A tyrosine flanked by prolines stands out in the loops that form most of this binding site. The target is a NIF family HAD-type phosphatase from Gammaproteobacteria, possibly a single domain of it, and the binder is a minibinder of 82 residues. Nothing here has been tested in the laboratory: all structures and effects on binding are computed.

Target sequence: MNSNKLKSSYEFSIAPNSVLALDLEGTLISNAMSQIPRPNLHPFLTNCKQAFQRIVIFTAINEERFRKIAILLSDEGAAPEWFKDLEYINWSGEHKDLNFIPNSNMSRTILVDDRVEYIQPSQIDYWLYIPEFAPPYPGADNELNLLWEKLLKRHSDLMK

Starting binder: MLENIKNEELLEAAKKALKEYYAKYGGDPDALISGLEVEQNNDQYSDSPYRIVWFYRGDDKPVVMAAVYNRKLKKITRLQIL

This is the structural model for those sequences.
């Protein structure tokens, strides 16, 4: 399928009933204005797709704006083609409460976010921190690769 | 197949993008362009037509602009001046 990928790629079984909830700004891209993709975004998303049953977008950016950004990233090849079709989570209030994710088991859900302020305090155990992709948006940023290593550990636990 | 883009081409694209930006907001694009150097992201996992490029200037080489260069259009399509 992806003949142009690196020689050393991993194949994984899908973790049943799992949900990977991804923040957008500061996590996958710079911000909604400049929309600079974080280094290693495409292989990160590709790996996530092979490992988790649902990938959802959980962002403060409204759905219309997310779709425009996602189409741009997919069309440019910065993200996989399917990225623009990811499930978007409707939510309100001060926190990204995992109860907003329909038909999900919170104990099998991972929320990736760079900002602790968004984390529902009672749900901090389901949060996986990533340092913000911040100005000057360095090309040496390796945080998506490091996050993937942490996600692999969570995936292994979910497969037990 | 991923090929490195010549720094000259990236610098020319940056000059054009900055000229357009400062035409809208005022200011002197030449002041930012002087001594500009470039580094590009070489994403080994993607055969993408885009590249993330960084432009820097000065003794400590702080990044002054981050941008997305589209290889098909041969232009910067998004930027953030820092």
């Amino acid at each position: 399928m992806n003949s142009n990928k690196l020689k050393s790629s991993y194949e994984f079984s899908i973790a049943p009933n799992s949900v990977l909830a991804l923040d957008l700004e500061g996590t996958l891209i710079s911000n909604a204005m400049s929309q600079i993709p974080r280094p290693n975004l495409h292989p990160f998303l590709t790996n996530c797709k092979q490992a988790f049953q649902r990938i959802v977008i959980f962002t403060a950016i409204n759905e219309e704006r997310f779709r425009k950004i996602a189409i741009l990233l997919s069309d440019e090849g910065a993200a996989p083609e399917w990225f623009k079709d990811l499930e978007y989570i409707n939510w309100s209030g001060e926190h990204k409460d995992l109860n907003f994710i329909p038909n999900s088991n919170m104990s099998r859900t991972i929320l990736v976010d760079d900002r602790v302020e968004y984390i529902q305090p009672s749900q901090i155990d389901y949060w996986l921190y990533i340092p913000e992709f911040a100005p000057p948006y360095p090309g040496a940023d390796n945080e998506l690769n490091l996050l993937w290593e942490k996600l692999l550990k969570r995936h292994s636990d979910l497969m037990k | 197949m991923l090929e490195n883009i010549k720094n000259e081409e990236l610098l020319e694209a940056a000059k054009k993008a900055l000229k357009e930006y400062y035409a809208k907001y005022g200011g002197d694009p030449d002041a930012l362009i002087s001594g500009l150097e470039v580094e590009q992201n070489n994403d080994q996992y993607s055969d993408s037509p885009y590249r993330i490029v960084w432009f820097y200037r000065g003794d400590d080489k702080p990044v002054v602009m981050a941008a997305v260069y589209n290889r098909k259009l041969k232009k910067i399509t998004r930027l953030q001046i820092l």

That tyrosine is the target's Y137. Nearby lie the target's loop containing S34, I36 and P37, and a helix ending at E76. The binder faces them with three strands and adjoining loops. Every substitution is made in the binder, on the best design so far.

The first variant is Y50H, in strand 2, where the tyrosine rests against the target's P37, G77 and A78. It is predicted to perform on a par with the starting design, which is retained. The histidine hydrogen-bonds to the backbone of target E76 and A78 but leaves P37 and G77, so polar contacts may be making up for lost packing.

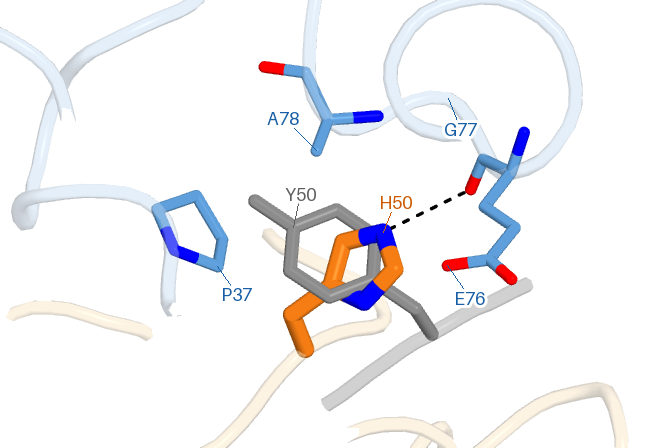
Y50H beside target P37, E76, G77 and A78, with the old side chain gray, the new one orange and target residues blue. Only one of the repeated predictions is pictured each time, with dashes for its possible hydrogen bonds; the text counts only contacts that most of the models share.

The next variant is W54R+A66V. In strand 2, W54 hydrogen-bonds to the backbone of target Y137 and lies along Y137, P138 and G139; in strand 3, A66 touches Y137. In the model this binder outperforms the starting design, and both substitutions are carried forward. Arginine keeps the hydrogen bond and the P138 contact, while valine reaches I36 as well as Y137. Filling the space between those two target side chains may help, but neither substitution is tested alone.

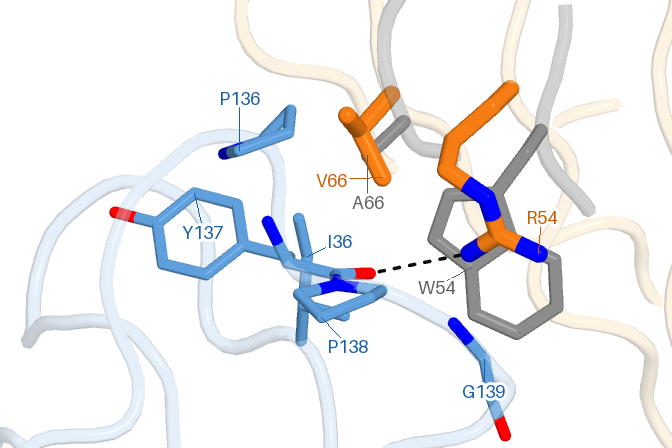
W54R+A66V with target I36 and P136 through G139.

R54K changes the arginine that now bonds to the target's Y137 backbone and leans on P138. The predicted verdict is a loss, and arginine stays. Lysine only grazes target P136. Since it keeps the charge, what matters is probably the ability to reach the backbone and donate a hydrogen bond, which tryptophan and arginine both show.

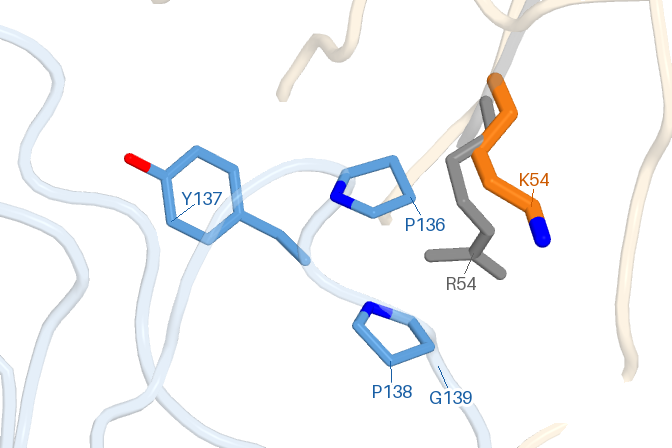
R54K with target P136, Y137, P138 and G139.

P49M replaces a loop proline that sits against target G77. The computed consequence is stronger binding, and methionine is adopted. It lies against target E76, and the two backbones form a hydrogen bond. Proline has no amide hydrogen to donate and restricts the backbone, so its removal may matter as much as the new side chain.

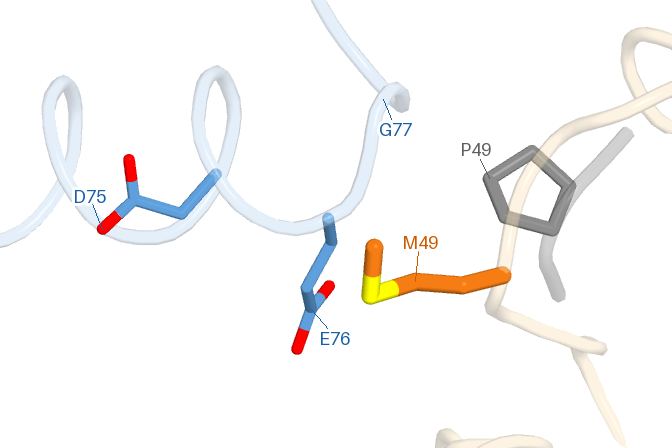
P49M with target D75, E76 and G77.

V68L enlarges a strand 3 residue that contacts target I36. Introducing it greatly decreases the predicted affinity, so valine remains. Leucine meets P37 instead, while binder M49 loses its backbone bond and binder Y50 loses contact with E76 and G77. One extra carbon and a different branch point seem enough to unsettle the neighbouring interface.

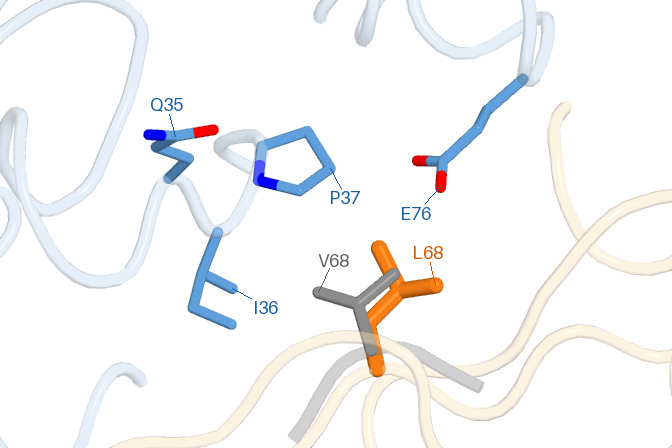
V68L with target Q35, I36, P37 and E76.

Y45N+R78S alters a loop and strand 4. Y45 touches target H42. R78 forms a salt bridge with target E76, hydrogen-bonds to the Q35 backbone and lies across S34, Q35 and L72. Grafting on this pair greatly loosens the modelled grip, and it is discarded. No reliable binding arrangement emerges. Serine is too short to span the arginine's partners, a plausible cause, although Y45N may contribute.

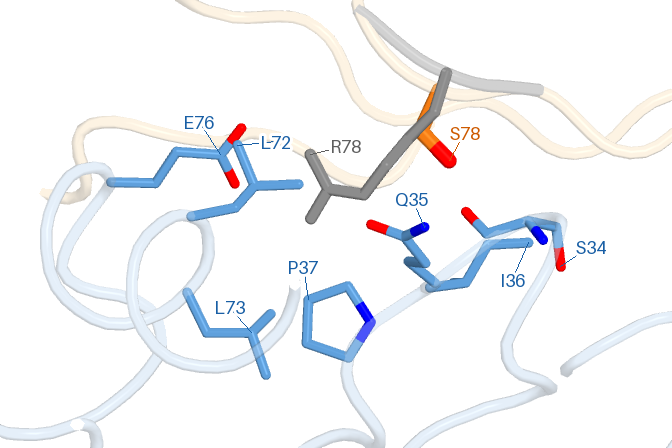
R78S, laid onto the earlier design's pose, with target S34 through P37, L72, L73 and E76.

Y50H+V68R changes the tyrosine covering target P37, E76, G77 and A78, and the valine against I36. This form is predicted to perform far worse than the best design so far and is dropped. Its position on the target is uncertain. Because Y50H was neutral in an earlier background, suspicion falls on V68R, which puts a long, charged side chain at a nonpolar contact.

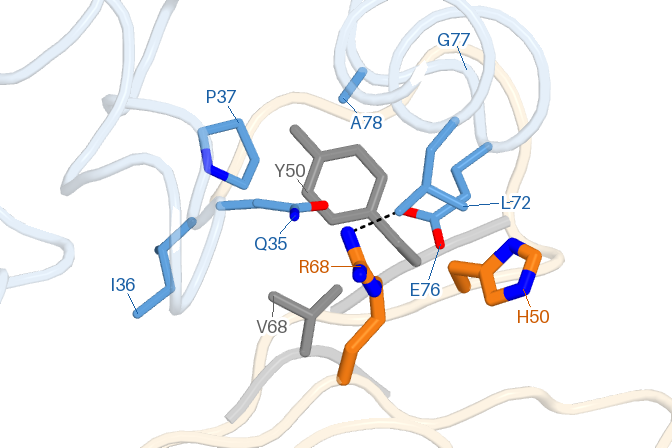
Y50H+V68R with target Q35, I36, P37, L72 and E76 through A78.

Y50I+L79F replaces the same tyrosine, along with a strand 4 leucine that only brushes target S34. The binder is predicted to outperform the best design so far and takes its place. Isoleucine contacts just E76, phenylalanine remains marginal, and both the backbone bond of binder M49 and the contact of binder Y45 with H42 disappear. The contacts do not explain this gain.

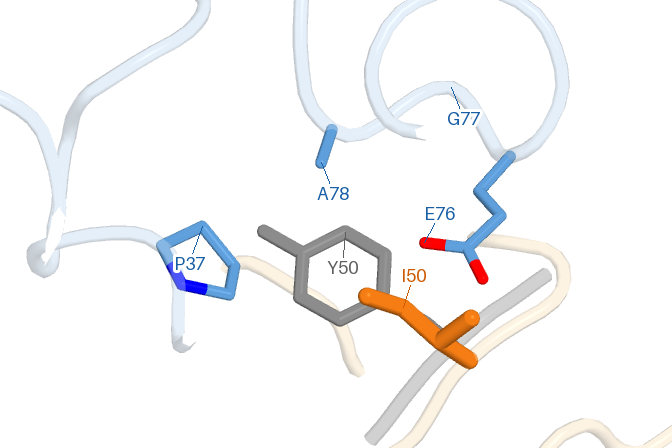
Y50I with target P37, E76, G77 and A78.

In I52V+Q80E, the strand 2 isoleucine starts against target I36 and P37, and the strand 4 glutamine hydrogen-bonds to target N31, S34 and Y137. The computed verdict is a gain, and both are kept. Each new residue retains its predecessor's partners, while binder S48 reaches G77 and M49 recovers its bond to E76. Glutamate may accept hydrogen bonds more strongly, or the smaller valine may let the loop settle closer; the pair does not distinguish these explanations.

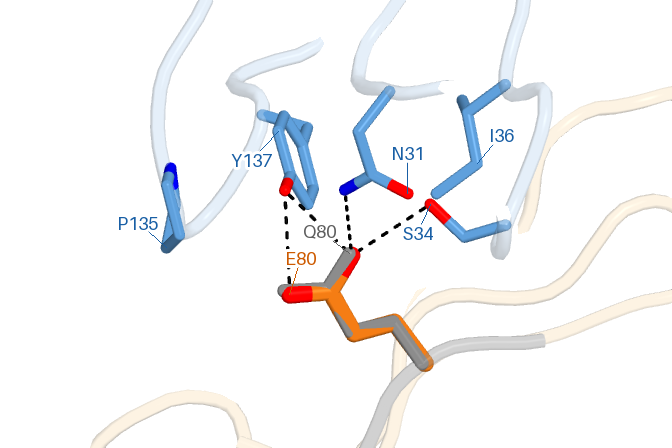
Q80E with target N31, S34, I36, P135 and Y137.

V52A+R78H shortens both the valine on target I36 and P37 and the arginine bridging to E76. The expected consequence is much weaker binding, so neither is retained. Alanine makes no lasting contact. Histidine hydrogen-bonds to E76 and the S34 backbone but forms no salt bridge, and binder S48 and M49 lose their recent gains. Lost packing and lost charge pairing may both contribute.

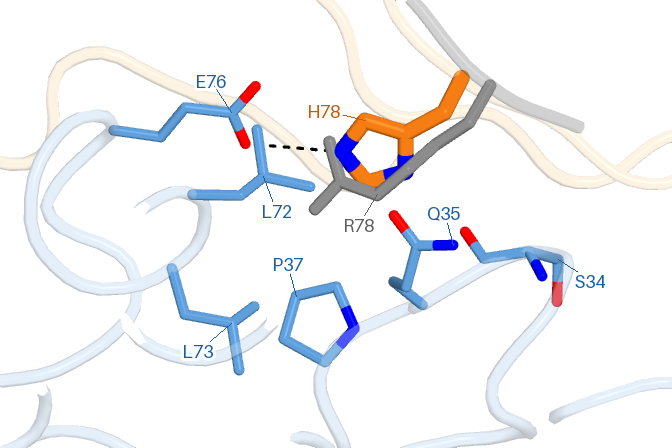
R78H with target S34, Q35, P37, L72, L73 and E76.

S48R+E80M changes the loop serine beside target G77 and the glutamate bonded to N31, S34 and Y137. Introducing the pair sharply lowers the predicted affinity, and it is set aside. Arginine adds hydrogen bonds to target H42 and the G77 backbone, but binder M49 loses its backbone bond. Methionine still lies against S34 and Y137 without the glutamate's hydrogen bonds, suggesting that this polar cluster needs more than a side chain that fits.

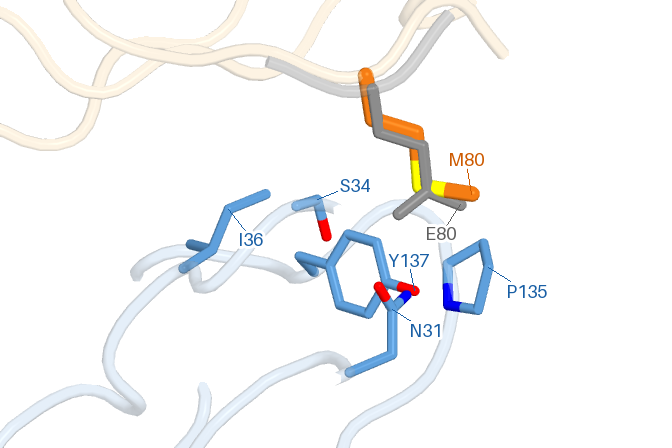
E80M with target N31, S34, I36, P135 and Y137.

V66R+E80L replaces that glutamate and the valine touching target I36 and Y137. Together they greatly loosen the predicted grip and are not kept. The model cannot place this binder with confidence. A charge enters a nonpolar contact while a polar contact loses its acceptor, and either mismatch could be responsible.

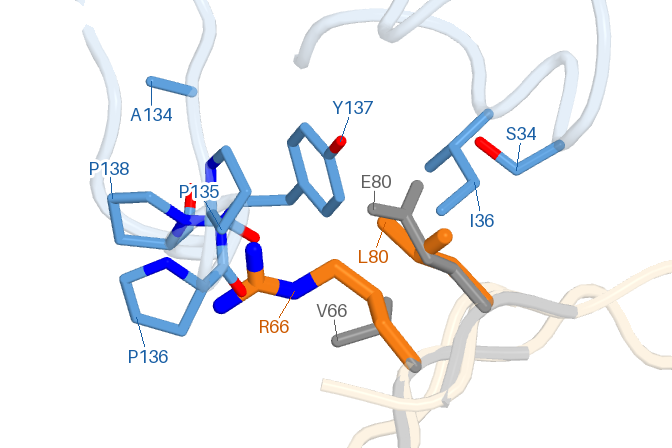
V66R+E80L, laid onto the earlier design's pose, with target S34, I36 and A134 through P138.

R54M+R78V removes the arginines that bond to the target's Y137 backbone and to Q35 and E76. This form performs far worse in the prediction, and the arginines stay. No dependable complex is found. Neither new side chain can donate a hydrogen bond, so two polar anchors are probably lost at once.

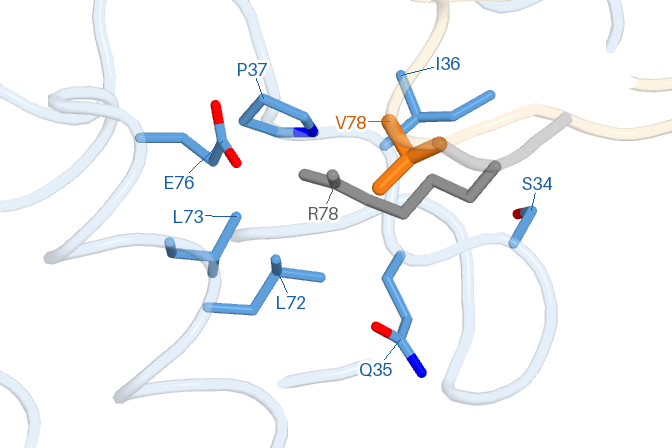
R78V with target S34 through P37, L72, L73 and E76.

V68W+R78H changes the valine on target I36 and the arginine paired with E76. The binder is computed to underperform the best design so far by a wide margin and is rejected. Again its placement is unresolved. Tryptophan probably crowds a position where even leucine is unfavorable, though the loss of arginine may count too.

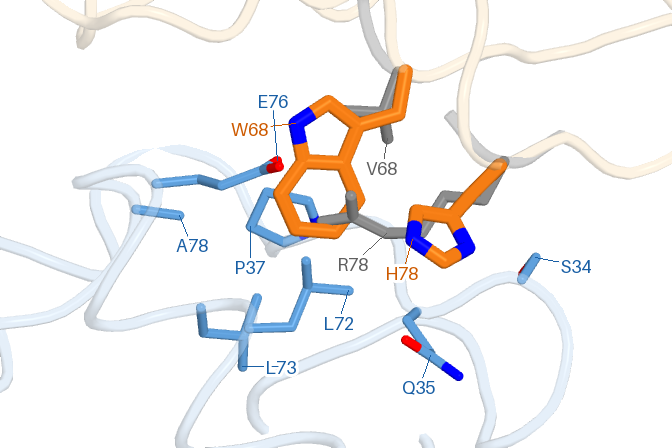
V68W+R78H with target S34, Q35, P37, L72, L73, E76 and A78.

In Y45V+V52E, the loop tyrosine by now rests on target P37 and hydrogen-bonds to its backbone, while V52 contacts I36 and P37. The predicted verdict is a loss, and neither is adopted. V45 has no steady hold on the target, and binder S48 and V63 lose their contacts with G77 and P136. E52 keeps the valine's partners, but a carboxylate against nonpolar residues probably carries a cost.

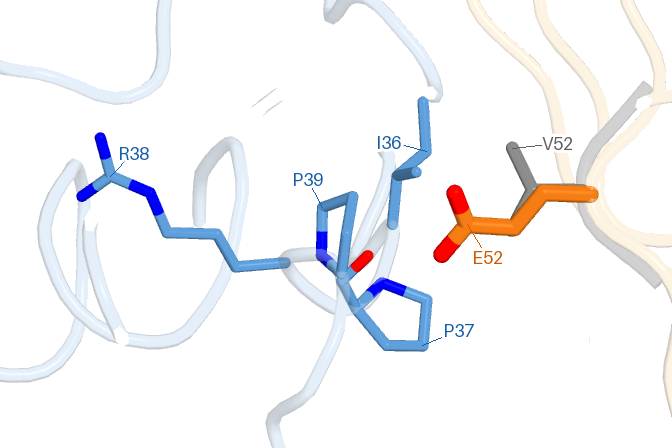
V52E with target I36, P37, R38 and P39.

The best design overall carries P49M+Y50I+I52V+W54R+A66V+L79F+Q80E. It is predicted to bind far better than the starting design, with a confidently modelled interface.

Final binder: MLENIKNEELLEAAKKALKEYYAKYGGDPDALISGLEVEQNNDQYSDSMIRVVRFYRGDDKPVVMVAVYNRKLKKITRFEIL

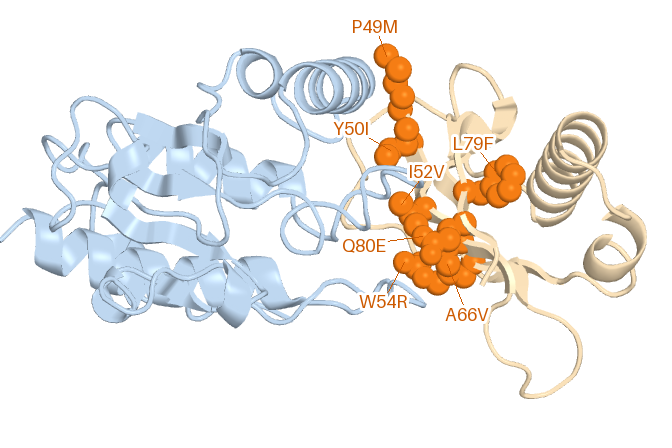
The final complex, with the target pale blue, the binder pale orange and side chains that differ from the start as orange spheres.

The predictions favor a compact nonpolar centre surrounded by polar anchors. Valines at binder positions 52, 66 and 68 cover the target's I36, P37 and Y137. Around them, R78 pairs with target E76 and the Q35 backbone, E80 bonds to target N31, S34 and Y137, and R54 reaches the Y137 backbone. At the edge, the favored design has methionine rather than proline at 49, isoleucine at 50 and tyrosine at 45.

The clearest things to avoid, each predicted from a single substitution, are leucine at 68 and lysine at 54. Paired substitutions also argue, less directly, against still larger residues at 68, charge at any of the three valines, alanine at 52, shorter residues at 78 and nonpolar side chains at 80.